The target is an ArsR family transcriptional regulator from Pseudomonadota.

Target sequence: MAIPLPAEGQPAVIKTDETFESAAELFRVMSAPMRLKIINCLCDGEKNVSYLLTRVHTTQPNMSQHLNTLYQAGLVAKRREGVQIFYRIADQRIVAICEAVCHDIAAKAAS

Starting antibody Fv, numbered sequentially along each chain: VH: QVQLVQSGAEVKKPGASVKVSCKAFGYTFTDYSMHWVRQAPGQGLEWVGWIVPNFGYTNYAQKFQGRVTMTRDTSISTAYMELSRLRSDDTAVYYCARALNDDFILGIWGQGTMVTVSS VL: DIQMTQSPSSVSASVGDRVTIACRASESINNFLNWYQQRPGKAPQLLIYAASNLQSGVPSRFSGSGSGTDFTLTINSLQPEDFATYYCQQYVYLPLTFGGGTKLEIK

Here is the predicted structure of the unmutated complex.
């Protein structure tokens, strides 16, 4: 797969070692099937832990650990409302990455 | 009383670096995310980036990627922003701002730190 | 990135007037919009979050409305301390982006 050149008249984005380290960390955090399922659930809006447990089959402690992993990586944001915590996507790129990869895999399996 | 106190004004030459500090008072430092926002003289507000207090994950606006580093020292409840390879158009007031219960609602602001970049 | 456009860039008004300030997003941000007030030489202060919710301590003469792409800040019965610059800010996705500001001046 060839990487396309920047469009004419637009400056190329400078990529540094820090850029690649940050990208690698993003992919590392996304590399768990459980976290991909959580991301998928959050694509259409914020959800609390109770809702996520109805959609992602795991224990409450394991769900909390995965949510904390996504949060500490900056991929999700949270909002406290009383005793409930709602999570939502903070980095739109992870929705795009998940859609680009997971949608294609699911579509090919169905054909 | 929740308060953010920033370091004093800085005058720098082009090509230098600056490190601005933001000391937090009156709350548990690791419970809330911290943002940096700048404002050039006579101009609007521009988001620079944020840091999640635990593990130090950061996300920077694209124009600062590669030139800004945000860190913190949780033992003294202090956040830092370092901007390198300064240019004259980096002249601005730099604010730290603490999130409220939502990570992206900036409810508590430092007093600002003027950074002047001139020959 | 989501672009935020404010209008007007400045407005002149008298104490007691009703003023409205518009903010438009380049794509739907649902209700993820904050309003800030900045007096000259001071840090911004949060007025309104989630398009319409007043922050604690903000006078009830301030109100926010709108959803999707079009939002307004309304100041009823303008007071001398309200002459400042006002900024909207979206928070649906990173990077956080602000409108260009609306300067409210005394007539």
């Amino acid at each position: 797969m060839a990487i396309p050149l920047p469009a004419e008249g637009q400056p190329a984005v400078i990529k540094t070692d820090e850029t690649f380290e940050s990208a690698a960390e993003l992919f590392r955090v996304m590399s768990a099937p459980m976290r991909l399922k959580i991301i998928n659930c959050l694509c259409d809006g914020e959800k609390n832990v109770s809702y996520l447990l109805t959609r992602v089959h795991t224990t409450q402690p394991n769900m909390s650990q995965h949510l904390n992993t996504l949060y500490q990586a900056g991929l999700v944001a949270k909002r406290r409302e009383g005793v409930q915590i709602f999570y939502r996507i903070a980095d739109q790129r992870i929705v795009a990455i998940c859609e680009a990869v997971c949608h294609d895999i699911a579509a090919k399996a169905a054909s | 009383q929740v308060q953010l106190v920033q370091s004093g004004a800085e005058v720098k030459k082009p090509g230098a670096s600056v490190k601005v500090s933001c000391k937090a008072f009156g709350y548990t430092f690791t419970d809330y995310s911290m943002h940096w926002v700048r404002q050039a003289p006579g101009q609007g507000l521009e988001w620079v980036g944020w840091i999640v207090p635990n593990f130090g994950y950061t996300n920077y606006a694209q124009k600062f990627q590669g030139r800004v580093t945000m860190t913190r020292d949780t033992s003294i409840s202090t956040a830092y922003m370092e901007l390198s390879r300064l240019r004259s158009d980096d002249t601005a007031v730099y604010y730290c701002a603490r999130a409220l219960n939502d990570d992206f609602i900036l409810g508590i602001w430092g007093q600002g730190t003027m950074v002047t970049v001139s020959s | 990135d989501i672009q935020m456009t404010q209008s007007p860039s400045s407005v002149s008004a008298s104490v007691g007037d009703r003023v409205t300030i518009a903010c438009r997003a380049s794509e739907s941000i649902n209700n993820f919009l904050n309003w800030y007030q900045q007096r000259p030489g001071k840090a911004p202060q949060l007025l309104i979050y989630a398009a319409s919710n007043l922050q604690s301590g903000v006078p009830s003469r301030f109100s926010g409305s709108g959803s999707g792409t079009d939002f307004t800040l309304t100041i009823n019965s303008l007071q001398p301390e309200d002459f400042a610059t006002y900024y909207c800010q979206q928070y649906v996705y990173l990077p956080l982006t602000f409108g260009g500001g609306t300067k409210l001046e005394i007539k």

All structures and binding effects here are computed rather than measured, and may be mistaken.

Step 1 makes light-chain Y91D in CDR-L3, where the tyrosine only grazes target R88. If this mutation is introduced, the predicted verdict for binding is a large impairment, so the starting sequence remains the working design. The variant cannot be placed reliably on the target. Such a faint contact does not explain the loss, though a new charge here may unsettle the antibody's own packing.

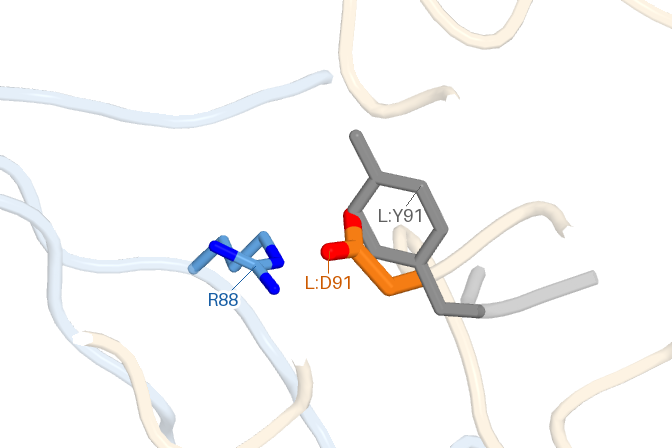
Light-chain Y91D beside target R88, with the old side chain in gray, the new one in orange and the target in blue. Each close-up shows one of several predicted models, with close polar atoms joined by dashes; the discussion ignores those that don't recur across predictions.

Step 2 tries heavy-chain D102T+D103P in CDR-H3. D102 rests against target R79 and forms a salt bridge with target R88. D103 touches target Y71 and A77 and hydrogen-bonds to Y71 and the backbone of target K78. All told, the variant is predicted to bind far more weakly and is dropped. No dependable pose emerges. Either mutation could be responsible: threonine lacks the charge for a salt bridge, and proline lacks the amide hydrogen used in backbone pairing.

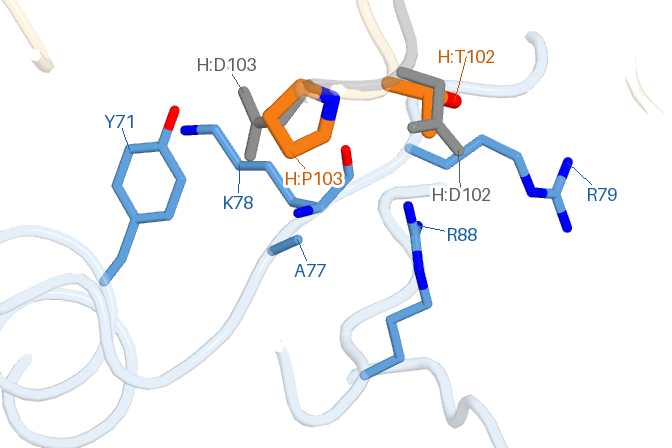
Heavy-chain D102T+D103P with target Y71, A77, K78, R79 and R88.

Step 3 combines heavy-chain V52I+Y57H+D103P. In CDR-H2, V52 lies against target helix residues Y71 and Q72, while Y57 covers target Q72 through G74 and hydrogen-bonds to the A73 backbone. D103 holds target Y71, A77 and K78. With these mutations, the modelled binder appears to bind much less tightly, and the working design stands. Its placement is uncertain. The proline shared with step 2 is the natural suspect, although this combination cannot prove it.

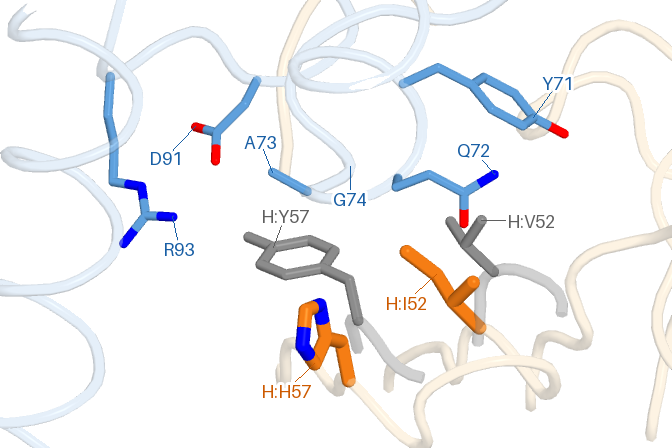
Heavy-chain V52I+Y57H near target Y71, Q72, A73 and G74.

Step 4 takes heavy-chain V52I alone, enlarging the valine that meets target Y71 and Q72. The binder bearing it is expected to stick far better than the working design, so V52I is carried forward. The isoleucine sits against target Y71, and light-chain Y93 gains contact with target A90. The extra carbon probably improves the hydrophobic fit at the helix, which suggests that the loss in step 3 comes from the accompanying mutations.

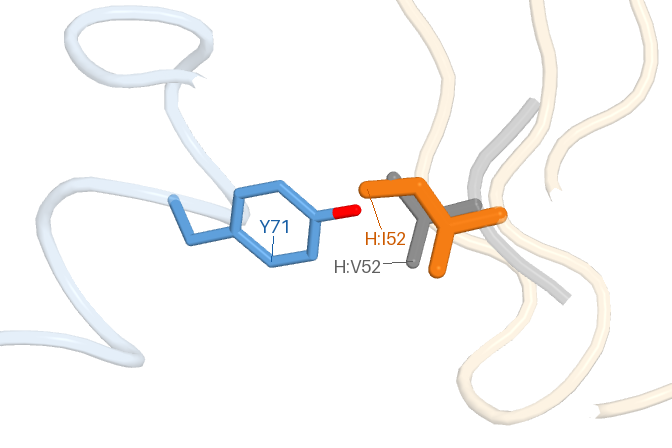
Heavy-chain V52I beside target Y71.

Step 5 makes heavy-chain D102W, replacing the aspartate that touches target R79 and pairs with target R88. If tryptophan is introduced, the computed verdict is a severe impairment, and the aspartate stays. No trustworthy complex is found. The likely reason is that a small acid suits these two arginines, whereas a bulky neutral ring forfeits the salt bridge and may crowd the site.

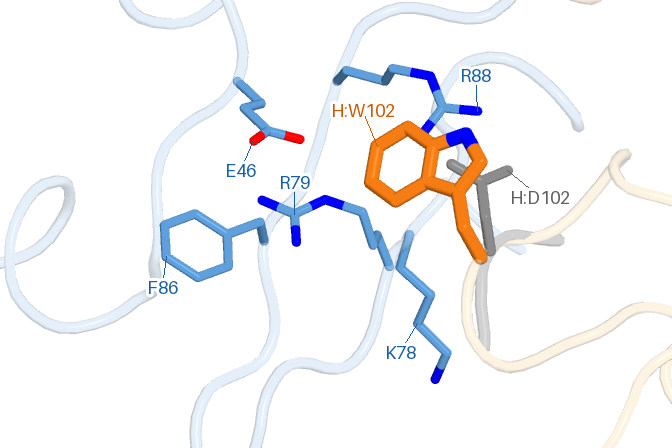
Heavy-chain D102W among target E46, K78, R79, F86 and R88.

Step 6 introduces heavy-chain L100K+N101T in CDR-H3. L100 merely brushes target R80, while N101 lies against that arginine and makes hydrogen bonds to it, including one between backbones. All told, the variant binds far more weakly in the prediction, and neither mutation is kept. Its contacts are unresolved. Lysine may be repelled by the arginine, or threonine may fail to reproduce the asparagine's bonding geometry.

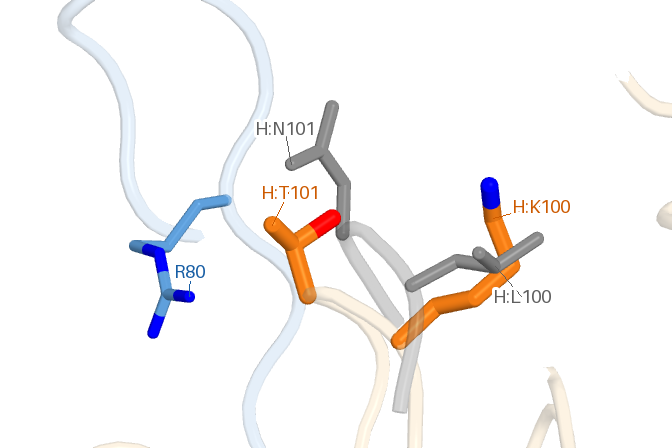
Heavy-chain L100K+N101T beside target R80.

Step 7 joins heavy-chain D102P+D103S with light-chain Y93R. The aspartates engage target Y71, K78, R79 and R88, and the CDR-L3 tyrosine leans on target A90 and Q92. With these mutations, the modelled binder appears to hold much less tightly, so they are set aside. There is no reliable pose to inspect. Removing both acids from a loop that faces basic strands is probably costly, although the new arginine may contribute too.

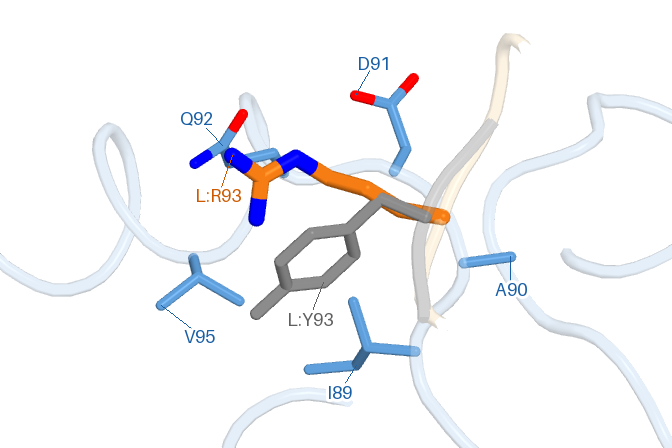
Light-chain Y93R near target I89, A90, D91, Q92 and V95.

Step 8 pairs heavy-chain D31E+D102L with light-chain Y93F. In CDR-H1, the backbone of D31 hydrogen-bonds to target R80. D102 meets target R79 and R88, and Y93 meets target A90 and Q92. The binder bearing this set is predicted to stick far worse than the working design and is discarded. Its binding position is unclear. Two of the mutations are conservative, so suspicion falls on D102L, which is similar in shape to the original but cannot form the salt bridge.

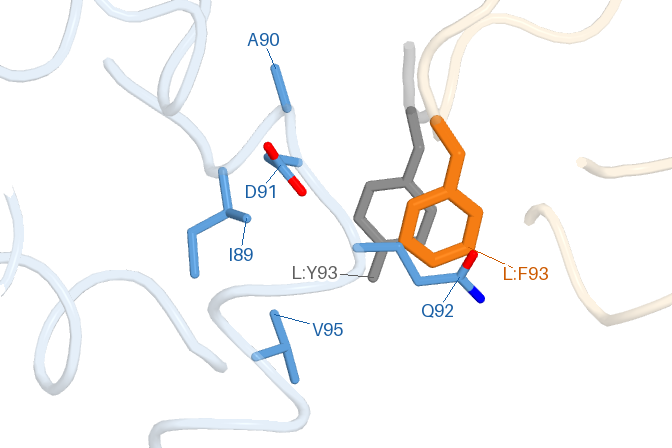
Light-chain Y93F near target I89, A90, D91, Q92 and V95.

Step 9 combines heavy-chain F55N in CDR-H2 with light-chain Y91D. The old rings make only glancing contact, with target N68 and R88 respectively. If both mutations are introduced, the expected verdict is a large impairment, leaving the working design unchanged. The variant finds no convincing pose. Y91D gives a similar result alone in step 1, so little can be inferred about F55N.

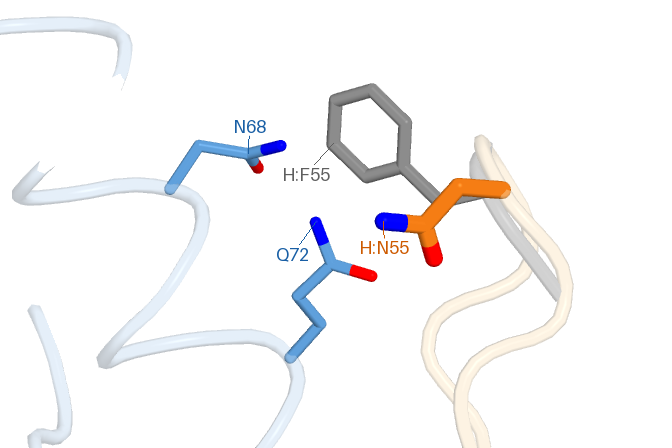
Heavy-chain F55N with target N68 and Q72.

Step 10 brings together heavy-chain Y32F+Y57H and light-chain Y91G. Y32, in CDR-H1, skims target R80, Y57 now rests on target Q72, and Y91 skims target R88. All told, the variant is predicted to bind more strongly, and all three mutations enter the working design.

Heavy-chain H57 nestles against target A73 and hydrogen-bonds to its backbone, while heavy-chain F32 has no persistent target contact. The backbone of light-chain G91 hydrogen-bonds to target R88. Elsewhere, heavy-chain D103 regains contact with target A77, and light-chain F32 and L94 settle against target E46 and A90 respectively. Glycine may let CDR-L3 approach more closely without the charge that aspartate brings, and histidine may suit the end of the helix, but their shares of the gain cannot be separated.

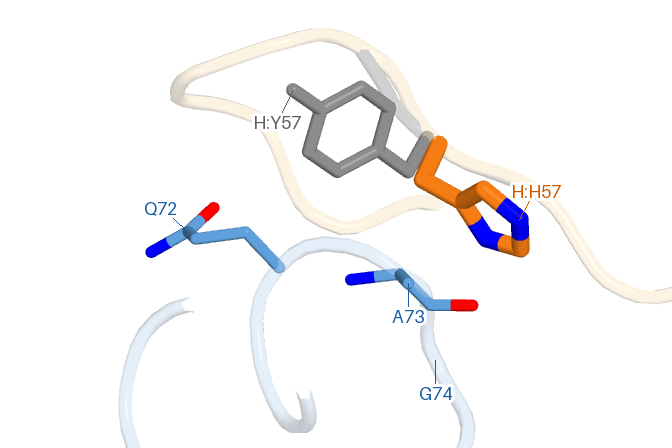
Heavy-chain Y57H beside target Q72, A73 and G74.

Step 11 tests heavy-chain I52N+D103Y. Both old residues touch target Y71, and D103 also holds target A77 and the K78 backbone. With this pair, the modelled binder appears to bind much less tightly, and it is not retained. No pose is dependable. Asparagine may weaken the hydrophobic contact with the helix, while tyrosine may be too large for the aspartate's place between helix and strand.

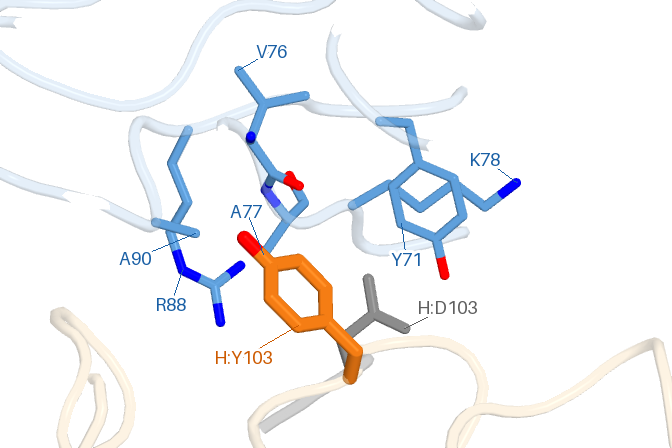
Heavy-chain D103Y among target Y71, V76, A77, K78, R88 and A90.

Step 12 isolates heavy-chain D103S, at the aspartate that touches target Y71 and A77 and hydrogen-bonds to target Y71 and K78. The binder bearing serine is expected to stick far worse than the working design, so D103 remains. Serine preserves the A77 contact and the bonds to the K78 backbone, but loses hold of Y71. The pose shifts, and light-chain L94 no longer rests against target A90. Backbone pairing thus seems insufficient: the side chain probably also has to reach and bond to the target tyrosine.

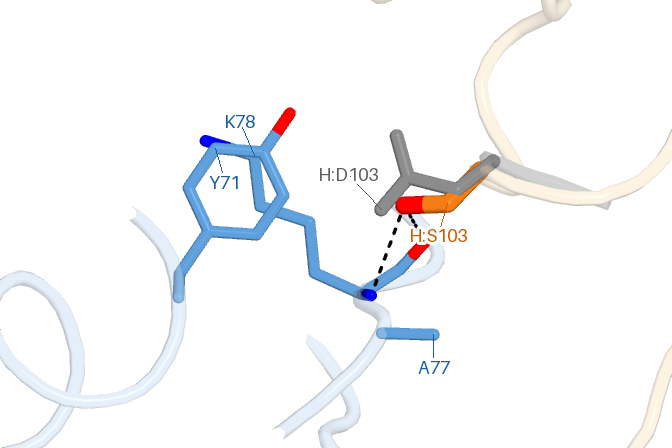
Heavy-chain D103S with target Y71, A77 and K78.

Step 13 makes heavy-chain I52R+H57P+D102L. I52 contacts target Y71, H57 bonds to target A73, and D102 engages target R79 and R88. If these mutations are introduced, the computed verdict is a severe impairment, and none is adopted. The complex cannot be modelled with confidence. Each offers a plausible cause: arginine puts charge into a hydrophobic contact, proline removes a hydrogen-bonding side chain, and leucine again gives up the salt bridge.

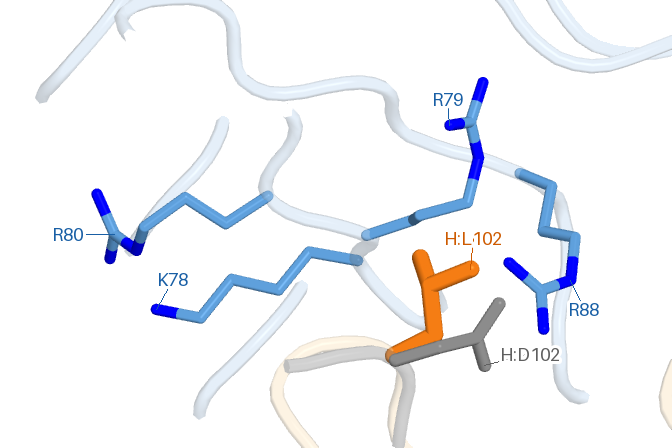
Heavy-chain D102L with target K78, R79, R80 and R88.

Step 14 tries heavy-chain F55R+N59F in CDR-H2. F55 currently lies against target Q72, and N59 just reaches target loop residues G74 and D91. All told, the variant is predicted to bind more strongly and becomes the working design. R55 keeps the contact with Q72, F59 presses against D91, and heavy-chain W50 gains contact with G74. The phenyl ring may fill space that asparagine leaves open, while arginine offers a long, more polar partner for glutamine. Either or both could account for the gain.

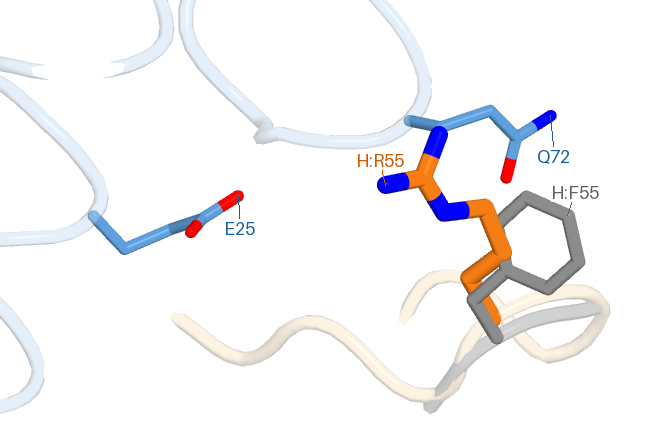
Heavy-chain F55R with target E25 and Q72.

Step 15 combines heavy-chain W50D+H57Q with light-chain F32V. W50 covers target G74, H57 bonds to target A73, and F32, in CDR-L1, lies against target E46 and R88. With these mutations, the modelled binder appears to bind far less tightly, so the working design is kept. No reliable placement results. Replacing three rings at once probably strips away packing surface, though the loss cannot be assigned to any one of them.

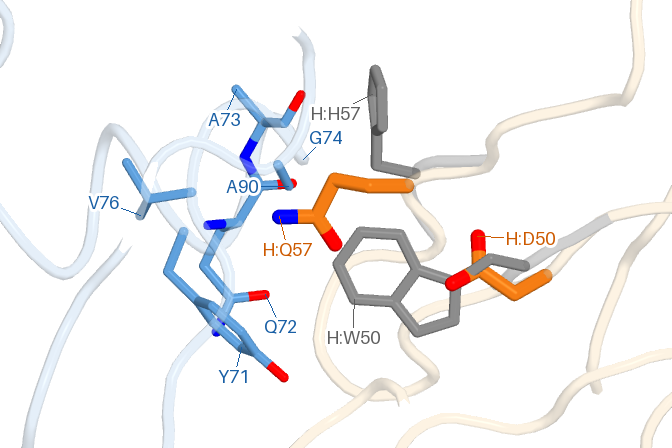
Heavy-chain W50D+H57Q near target Y71, Q72, A73, G74, V76 and A90.

The best design overall is the one from step 14, carrying heavy-chain Y32F+V52I+F55R+Y57H+N59F and light-chain Y91G. It is predicted to bind far better than the start, with a confidently modelled interface.

Final sequence: VH: QVQLVQSGAEVKKPGASVKVSCKAFGYTFTDFSMHWVRQAPGQGLEWVGWIIPNRGHTFYAQKFQGRVTMTRDTSISTAYMELSRLRSDDTAVYYCARALNDDFILGIWGQGTMVTVSS VL: DIQMTQSPSSVSASVGDRVTIACRASESINNFLNWYQQRPGKAPQLLIYAASNLQSGVPSRFSGSGSGTDFTLTINSLQPEDFATYYCQQGVYLPLTFGGGTKLEIK

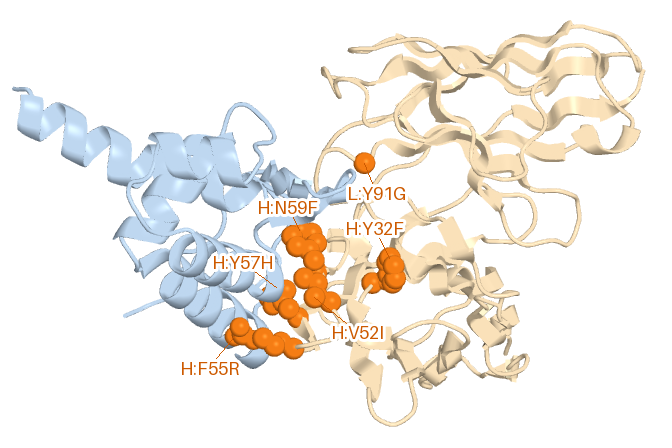
The whole final complex, with the target in pale blue, the binder in pale orange and side chains that differ from the start as orange spheres.

Against this target, the predictions favor a CDR-H3 that pairs with the basic strand from target K78 to R80. Heavy-chain N101 bonds to the R80 backbone, heavy-chain D102 supplies an acid for target R88, and heavy-chain D103 links the strand to target Y71. Beside them, heavy-chain F104 covers target A77 and A90.

Around the target helix and nearby loops, they favor hydrophobic isoleucine over valine at heavy-chain position 52. The best design adds a hydrogen-bonding H57, a long polar R55 and the rings of W50 and F59 on that chain, although these are tested only in combinations. On the light chain, it uses aromatic F32 against target E46 and R88 and aromatic Y93 against target A90 and Q92. The backbones of light-chain G91 and V92 bond to target R88, and that of L94 to target A90.

The predictions most clearly disfavor aspartate at light-chain position 91, tryptophan in place of heavy-chain D102, and serine in place of heavy-chain D103. Every variant that replaces either of those two aspartates is computed to bind far worse, so the favored course is to keep both and refine the packing around them.